Biochemist: The target is a 2Fe-2S ferredoxin-type domain-containing protein from Pseudomonadota.

Target sequence: MVSVTFIDRAGTARQVQAEPGSTLMLAARDNGIPGIVAECGGMAACATCHVYIDDRYLPLTGAMGDDEDALLDFTDERTPNSRLACQVVITPQLEGLIARTPEEQ

Starting minibinder: QGPSFEEIVAEAFKKLPLAKRLLKRAPGKVLSRREQMEMLMRYIYRMARRTGQLEKYYEFARAVQ

A model of the two together, with the target as the first chain:
Amino acid sequence: MVSVTFIDRAGTARQVQAEPGSTLMLAARDNGIPGIVAECGGMAACATCHVYIDDRYLPLTGAMGDDEDALLDFTDERTPNSRLACQVVITPQLEGLIARTPEEQ
Amino acid sequence: QGPSFEEIVAEAFKKLPLAKRLLKRAPGKVLSRREQMEMLMRYIYRMARRTGQLEKYYEFARAVQ
Repeated sequence: MVSVTFIDRAGTARQVQAEPGSTLMLAARDNGIPGIVAECGGMAACATCHVYIDDRYLPLTGAMGDDEDALLDFTDERTPNSRLACQVVITPQLEGLIARTPEEQ
Repeated sequence: QGPSFEEIVAEAFKKLPLAKRLLKRAPGKVLSRREQMEMLMRYIYRMARRTGQLEKYYEFARAVQ
């Protein structure tokens, strides 16, 4: 298991255990993390798995594909730290990962 | 020195099919024509705002209605 911490807009930290080979989105959904929605039913629904990855771990989250890159550009909240949680595969190198949810999810 | 308005529009249309590939992973979910137009227009608005080209945006938006 890999420890991941989700920080909401109020600054509340919630640490969960994520299974290697799963995704950051599934870890959030399976642990009831507010502000991350697993179902893609349209532009707004897919944007709700948007998270900001802490700088230390961002290079370890793997490459961003062209489809993720394009979808993030259709949101208002994109920063250099943005990823879609469904595209981040959990690996042992992500132990201690910190992810923040956007203010306006 | 930033992109022209025409380049912003072209980029939006280039990005939309790539975004749709990711959205197709949700079973039974297909963006309607209206939803796709809304995505394009919001992107174009934001980029036009950031580059000082909102006048061109409003002309464009009126023409596509």

Structural biologist: All structures and binding outcomes here are computed rather than measured, so they may be mistaken.

Biochemist: The first trial gives the binder isoleucine in place of Leu16, histidine in place of Leu22 and valine in place of Tyr43. What happens?

Structural biologist: Leu16 and Tyr43 touch target Phe74, Tyr43 also meets Asp73, and Leu22 lies against target Asp67, Glu68, Leu71 and Gln87. The variant ranks far below the starting design, our baseline. No reliable pose emerges; disrupted hydrophobic packing is plausible, but no single substitution can be blamed.

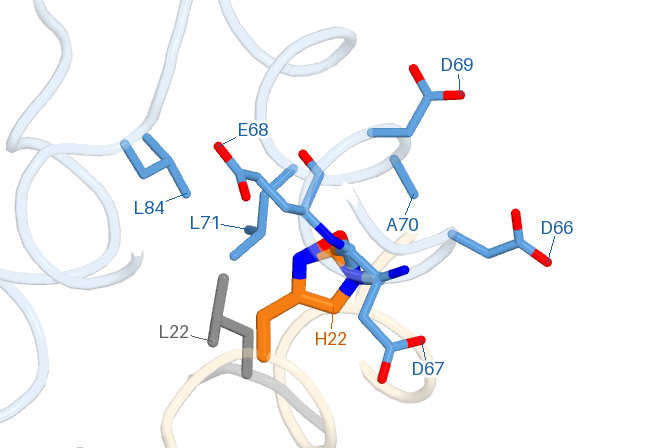
Histidine in place of Leu22 near target Asp67, Glu68 and Leu71, with the old side chain gray, the new orange and target residues blue. These views use one predicted model apiece and draw its polar contacts as dashes; the text follows the consensus of the predictions, so the two can differ.

Biochemist: What about tyrosine in place of Leu22, leucine in place of Lys29 and isoleucine in place of Leu31?

Structural biologist: Only Leu22 has steady contacts, around target Leu71; the others occupy a binder loop. This is predicted to bind worse. Its placement is uncertain, leaving the cause open.

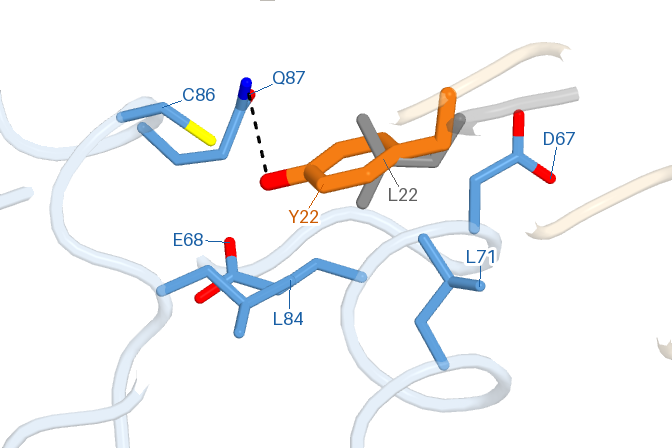
Tyrosine in place of Leu22, near target Leu71, Leu84 and Gln87.

Biochemist: And glycine in place of Leu23?

Structural biologist: Leu23, on the binder's first helix, rests against target Leu71. The modelled interaction gets much weaker, with no dependable pose. Glycine probably both removes a hydrophobic contact and loosens the helix.

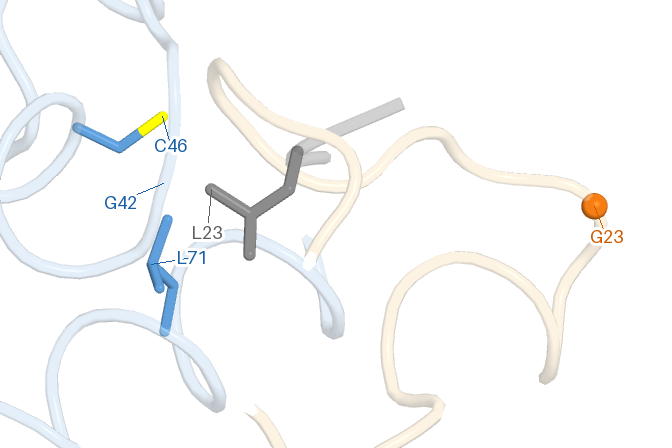
Glycine in place of Leu23, overlaid on the baseline pose near target Gly42, Cys46 and Leu71.

Biochemist: Methionine in place of Arg21?

Structural biologist: Arg21, on the same helix, only grazes target Asp67. The calculation strongly disfavors the substitution and settles on no clear arrangement. Positive charge near this acidic surface may matter more than that light contact suggests.

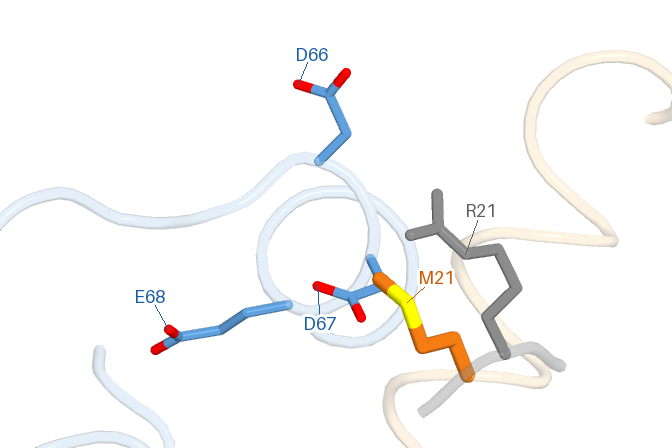
Methionine in place of Arg21, overlaid on the baseline pose near target Asp66, Asp67 and Glu68.

Biochemist: How does methionine in place of Phe13 fare?

Structural biologist: Phe13 sits in the first helix without a lasting target contact. The variant ranks far lower and cannot be placed reliably. Contacts don't explain this; perhaps the ring supports the binder's own fold.

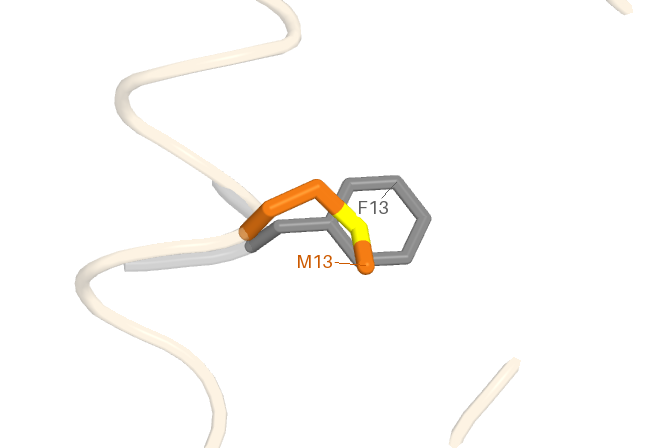
Methionine in place of Phe13, overlaid on the baseline pose with no target residue nearby.

Biochemist: Lysine in place of Tyr43?

Structural biologist: Tyr43, on the second helix, leans on target Asp73 and Phe74. This is expected to be a weaker binder, and its pose is unresolved. A charge complementary to Asp73 apparently cannot replace the ring's packing.

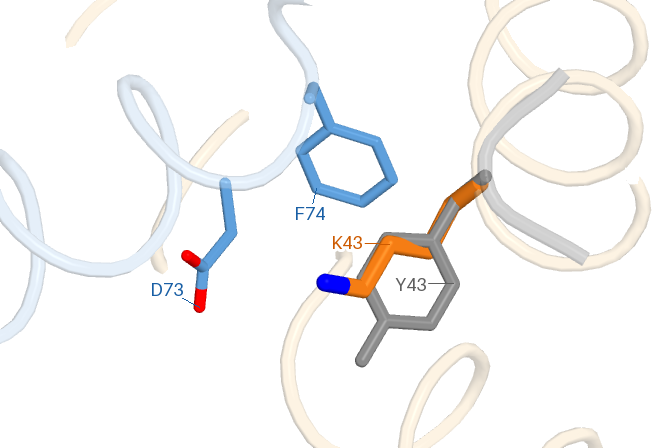
Lysine in place of Tyr43, overlaid on the baseline pose near target Asp73 and Phe74.

Biochemist: Take asparagine in place of Lys15, methionine in place of Lys29 and asparagine in place of Arg46.

Structural biologist: Lys15 forms a salt bridge with target Asp73. Arg46 forms one with target Asp76 and hydrogen-bonds to the backbone of Asp73 and Phe74, while Lys29 has no steady partner. The combination is disfavored. With no trustworthy pose, lost charge pairing is only a likely explanation.

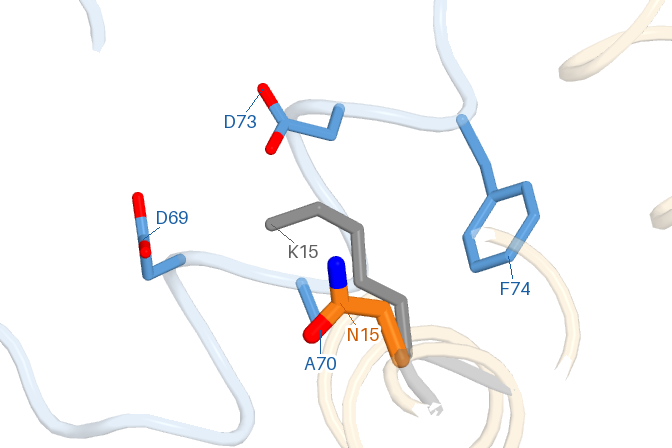
Asparagine in place of Lys15, overlaid on the baseline pose near target Ala70, Asp73 and Phe74.

Biochemist: What of isoleucine in place of Pro17, phenylalanine in place of Leu22 and glutamate in place of Ala26?

Structural biologist: Of these first-helix residues, only Leu22 steadily engages the target, around Leu71 and Gln87. The design is predicted to bind better and becomes the baseline. Phe22 keeps leucine's contacts and adds target Leu84, Glu26 brushes target Gln87, and Ile17 makes no steady contact. Fuller packing or a more regular helix without proline could contribute, but their effects aren't separated.

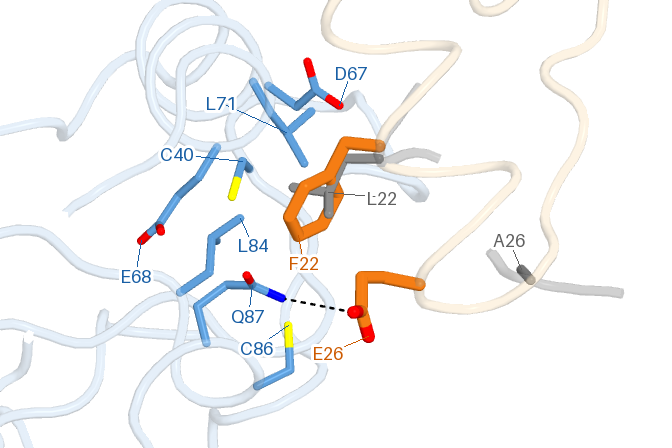
Phenylalanine in place of Leu22 and glutamate in place of Ala26, near target Leu71, Leu84 and Gln87.

Biochemist: Now arginine in place of Leu18, glutamate in place of Arg25 and lysine in place of Arg46?

Structural biologist: Leu18 touches target Asp66 and Ala70, while Arg25 and Arg46 pair with target Asp67 and Asp76, respectively. This trial ranks far lower, without a convincing pose. Glutamate may repel Asp67, though either other substitution could also hurt.

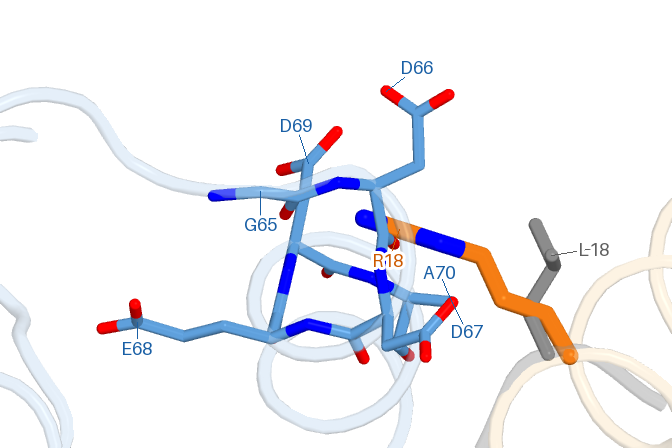
Arginine in place of Leu18, overlaid on the baseline pose near target Asp66 and Ala70.

Biochemist: Histidine in place of Pro27?

Structural biologist: Pro27, at the end of the first helix, has no steady target contact. The modelled interaction gets stronger, and the substitution is kept. His27 reaches target Met25 and Cys86, probably helping by extending the interface.

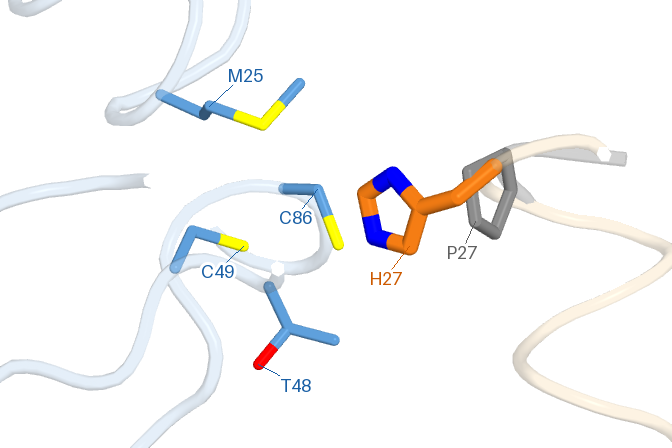
Histidine in place of Pro27, near target Met25 and Cys86.

Biochemist: And glutamate in place of Tyr45?

Structural biologist: Tyr45, in the second helix, has no regular partner on the target. The calculation favors this substitution, so it joins the baseline. Glu45 has no partner either, but binder Glu35 now touches target Ala44. The benefit may be indirect, through how the helix sits.

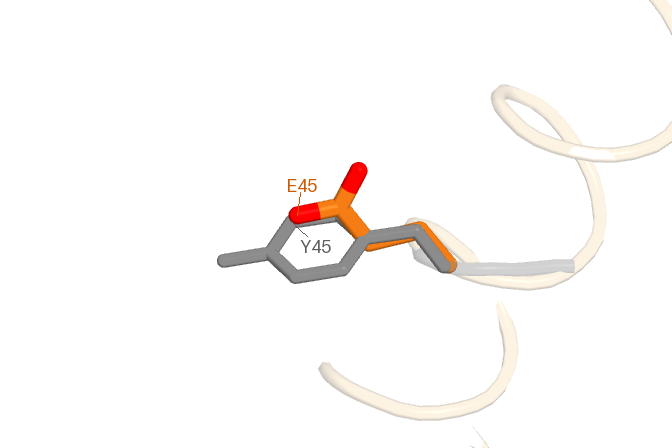
Glutamate in place of Tyr45, with no target residue nearby.

Biochemist: How about lysine in place of Arg21, threonine in place of His27 and tryptophan in place of Glu35?

Structural biologist: Arg21 now pairs with target Asp67, His27 meets target Met25 and Cys86, and Glu35 touches target Ala44. Predicted binding is worse. Trp35 retains Ala44, but Lys21 and Thr27 hold no steady contacts, and binder Met39 loses Ala44. Together those losses probably explain the drop.

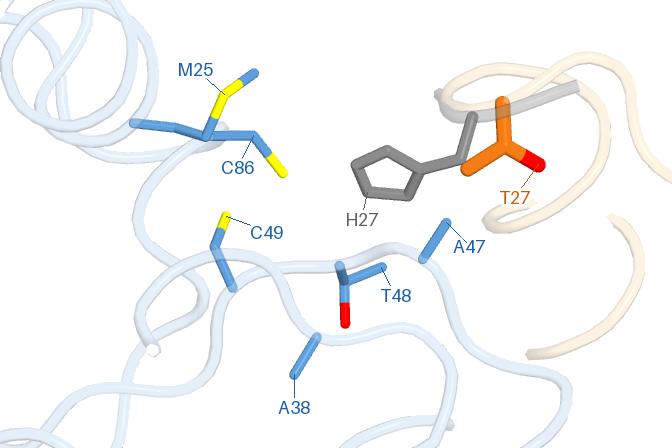
Threonine in place of His27, near target Met25 and Cys86.

Biochemist: Isoleucine in place of Leu23, serine in place of His27 and isoleucine in place of Arg46?

Structural biologist: On the target, Leu23 contacts Leu71, His27 contacts Met25 and Cys86, and Arg46 holds Asp76 and the Asp73 backbone. The result is expected to be a much weaker binder. It docks differently, with Ile23 on target Cys40 and Gly41, Ile46 on target Ala70 and Phe74, and Ser27 unengaged. The original pose seems to have lost its anchors.

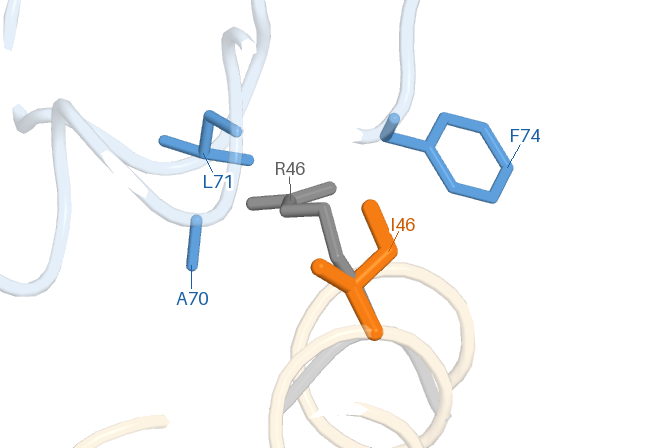
Isoleucine in place of Arg46, with the old binder overlaid on the new pose near target Ala70, Leu71 and Phe74.

Biochemist: Leucine in place of Gly2?

Structural biologist: Gly2 lies in the binder's opening loop, without steady target contact. The ranking is essentially unchanged, and the baseline stays. Leucine finds no partner either, which probably explains why.

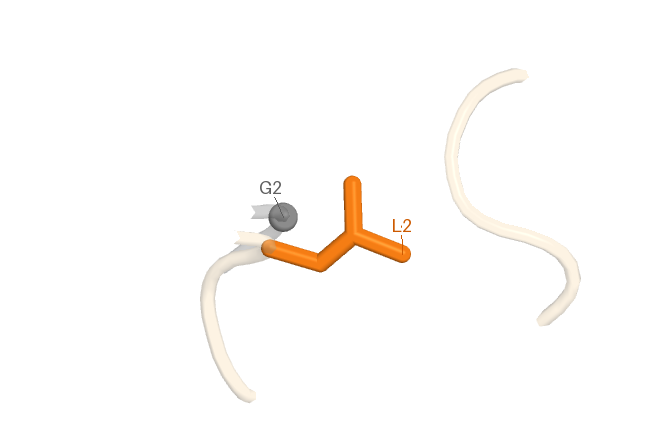
Leucine in place of Gly2, with no target residue nearby.

Biochemist: What does phenylalanine in place of Lys15 do?

Structural biologist: Lys15 lies along target Ala70, Asp73 and Phe74, pairing its charge with Asp73. The substitution is strongly disfavored, leaving no well-defined pose. A ring can pack but cannot form that salt bridge, suggesting that the charge matters.

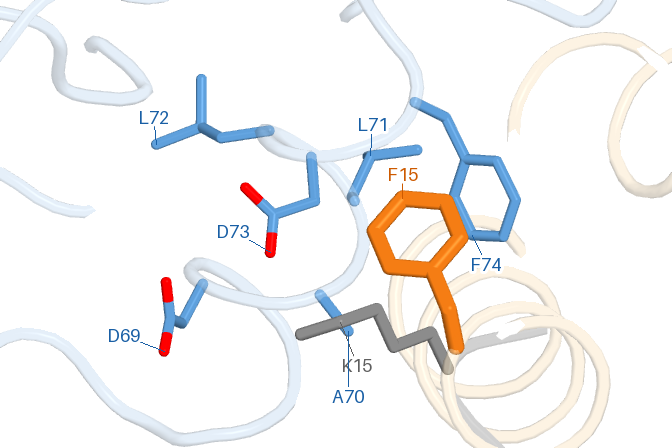
Phenylalanine in place of Lys15, overlaid on the baseline pose near target Ala70, Asp73 and Phe74.

Biochemist: And glutamate in place of Lys15, lysine in place of Arg25 and phenylalanine in place of Leu40?

Structural biologist: Lys15 and Arg25 pair with target Asp73 and Asp67, respectively; Leu40 skims target Phe74. The modelled interaction becomes far weaker. Glu15 still touches target Ala70 and Phe74 but puts negative charge beside Asp73. Lys25 lacks the salt bridge, Phe40 still only skims, and binder Leu18 loses target Asp66. Repulsion and lost pairing are the likely causes.

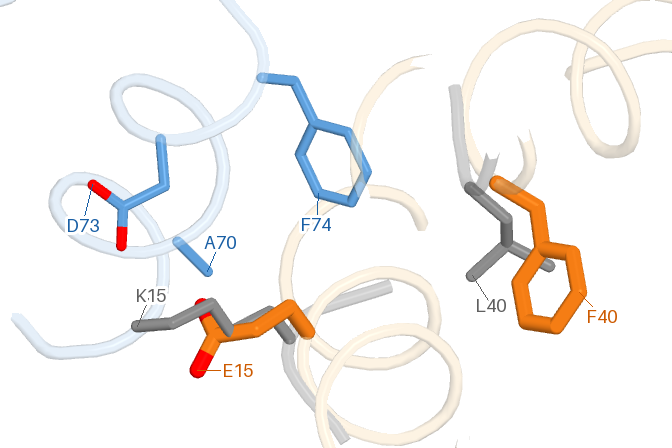
Glutamate in place of Lys15 and phenylalanine in place of Leu40, near target Ala70, Asp73 and Phe74.

Biochemist: Consider leucine in place of Phe22, threonine in place of Glu35 and tryptophan in place of Arg42.

Structural biologist: Phe22 covers the target patch around Leu71 and Leu84, and Glu35 meets target Ala44. Arg42 touches target Met43 and Ala45 and pairs with Asp76. The variant ranks about level, so the baseline stands. Leu22 gives up target Leu71 and Cys86, and Thr35 merely grazes target Cys46. Trp42 trades the salt bridge for packing across target Met43, Ala44, Phe74, Thr75 and Asp76. Contacts also come and go elsewhere, so gains and losses may cancel.

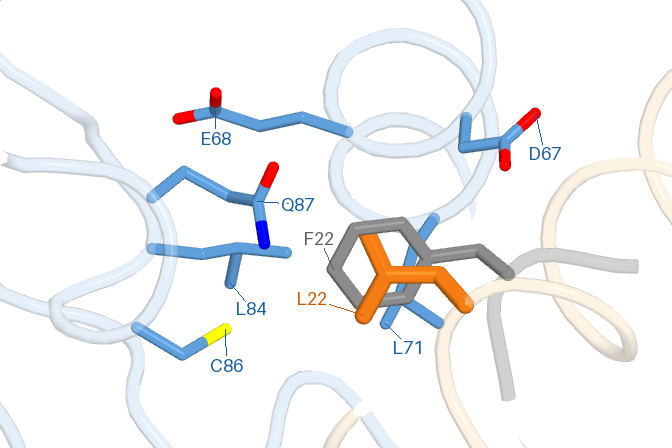
Leucine in place of Phe22, near target Leu71, Leu84 and Cys86.

Biochemist: Valine in place of Ala19, valine in place of Met39 and leucine in place of Tyr43?

Structural biologist: All three touch target Phe74. Ala19 also meets target Leu71, Met39 meets Ala44 and Ala45, and Tyr43 meets Asp73. This is predicted to bind much worse. The pose shifts: binder positions 15, 16, 19 and 43 lose Phe74, although Val39 keeps it and Arg42 gains it. The new shapes probably spoil the fit around that ring.

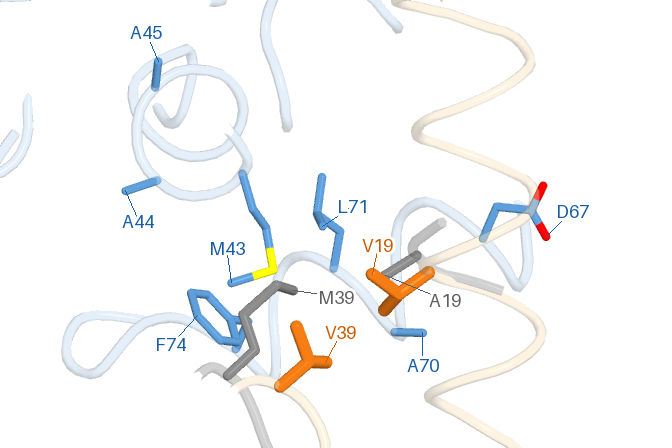
Valine in place of Met39 and of Ala19, near target Met43, Ala70, Leu71 and Phe74.

Biochemist: Which design ranks highest overall?

Structural biologist: The one with isoleucine in place of Pro17, phenylalanine in place of Leu22, glutamate in place of Ala26, histidine in place of Pro27 and glutamate in place of Tyr45. It ranks far above the start, and its interface is confidently predicted.

Final sequence: QGPSFEEIVAEAFKKLILAKRFLKREHGKVLSRREQMEMLMRYIERMARRTGQLEKYYEFARAVQ

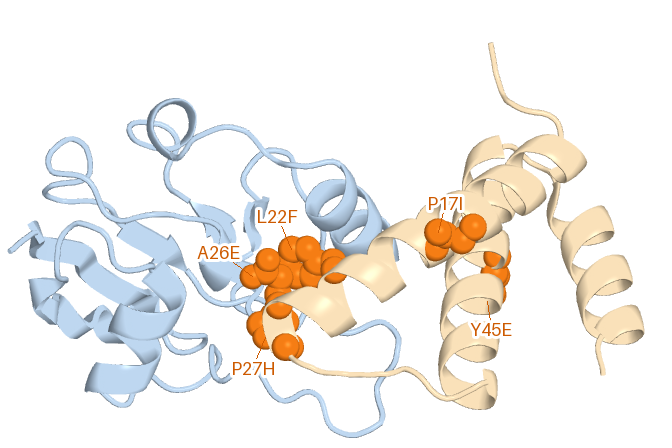
The final complex, with the target pale blue, the binder pale orange and side chains that differ from the start as orange spheres.

Biochemist: So what does this target want from a binder?

Structural biologist: The predictions favor close hydrophobic packing around target Leu71 and Phe74, supplied by binder Leu16, a small Ala19, Leu23, a long Met39 and an aromatic Tyr43. Phe22 extends that packing to target Leu84 and Cys86, although leucine ranks similarly alongside other substitutions. Histidine is favored over proline at binder position 27, where it reaches target Met25 and Cys86.

They also favor positive side chains facing the target's acidic rim: Lys15 for Asp73, Arg21 and Arg25 for Asp67, and Arg46 for Asp76. Binder Arg42 pairs with Asp76 too, but appears more replaceable. Away from the contacts, they favor Phe13 and Glu45 in the binder. The substitutions to avoid, by these predictions, are those that remove or reverse the charge at binder positions 15, 21, 25 or 46, put glycine at position 23, or reshape the side chains cradling target Phe74.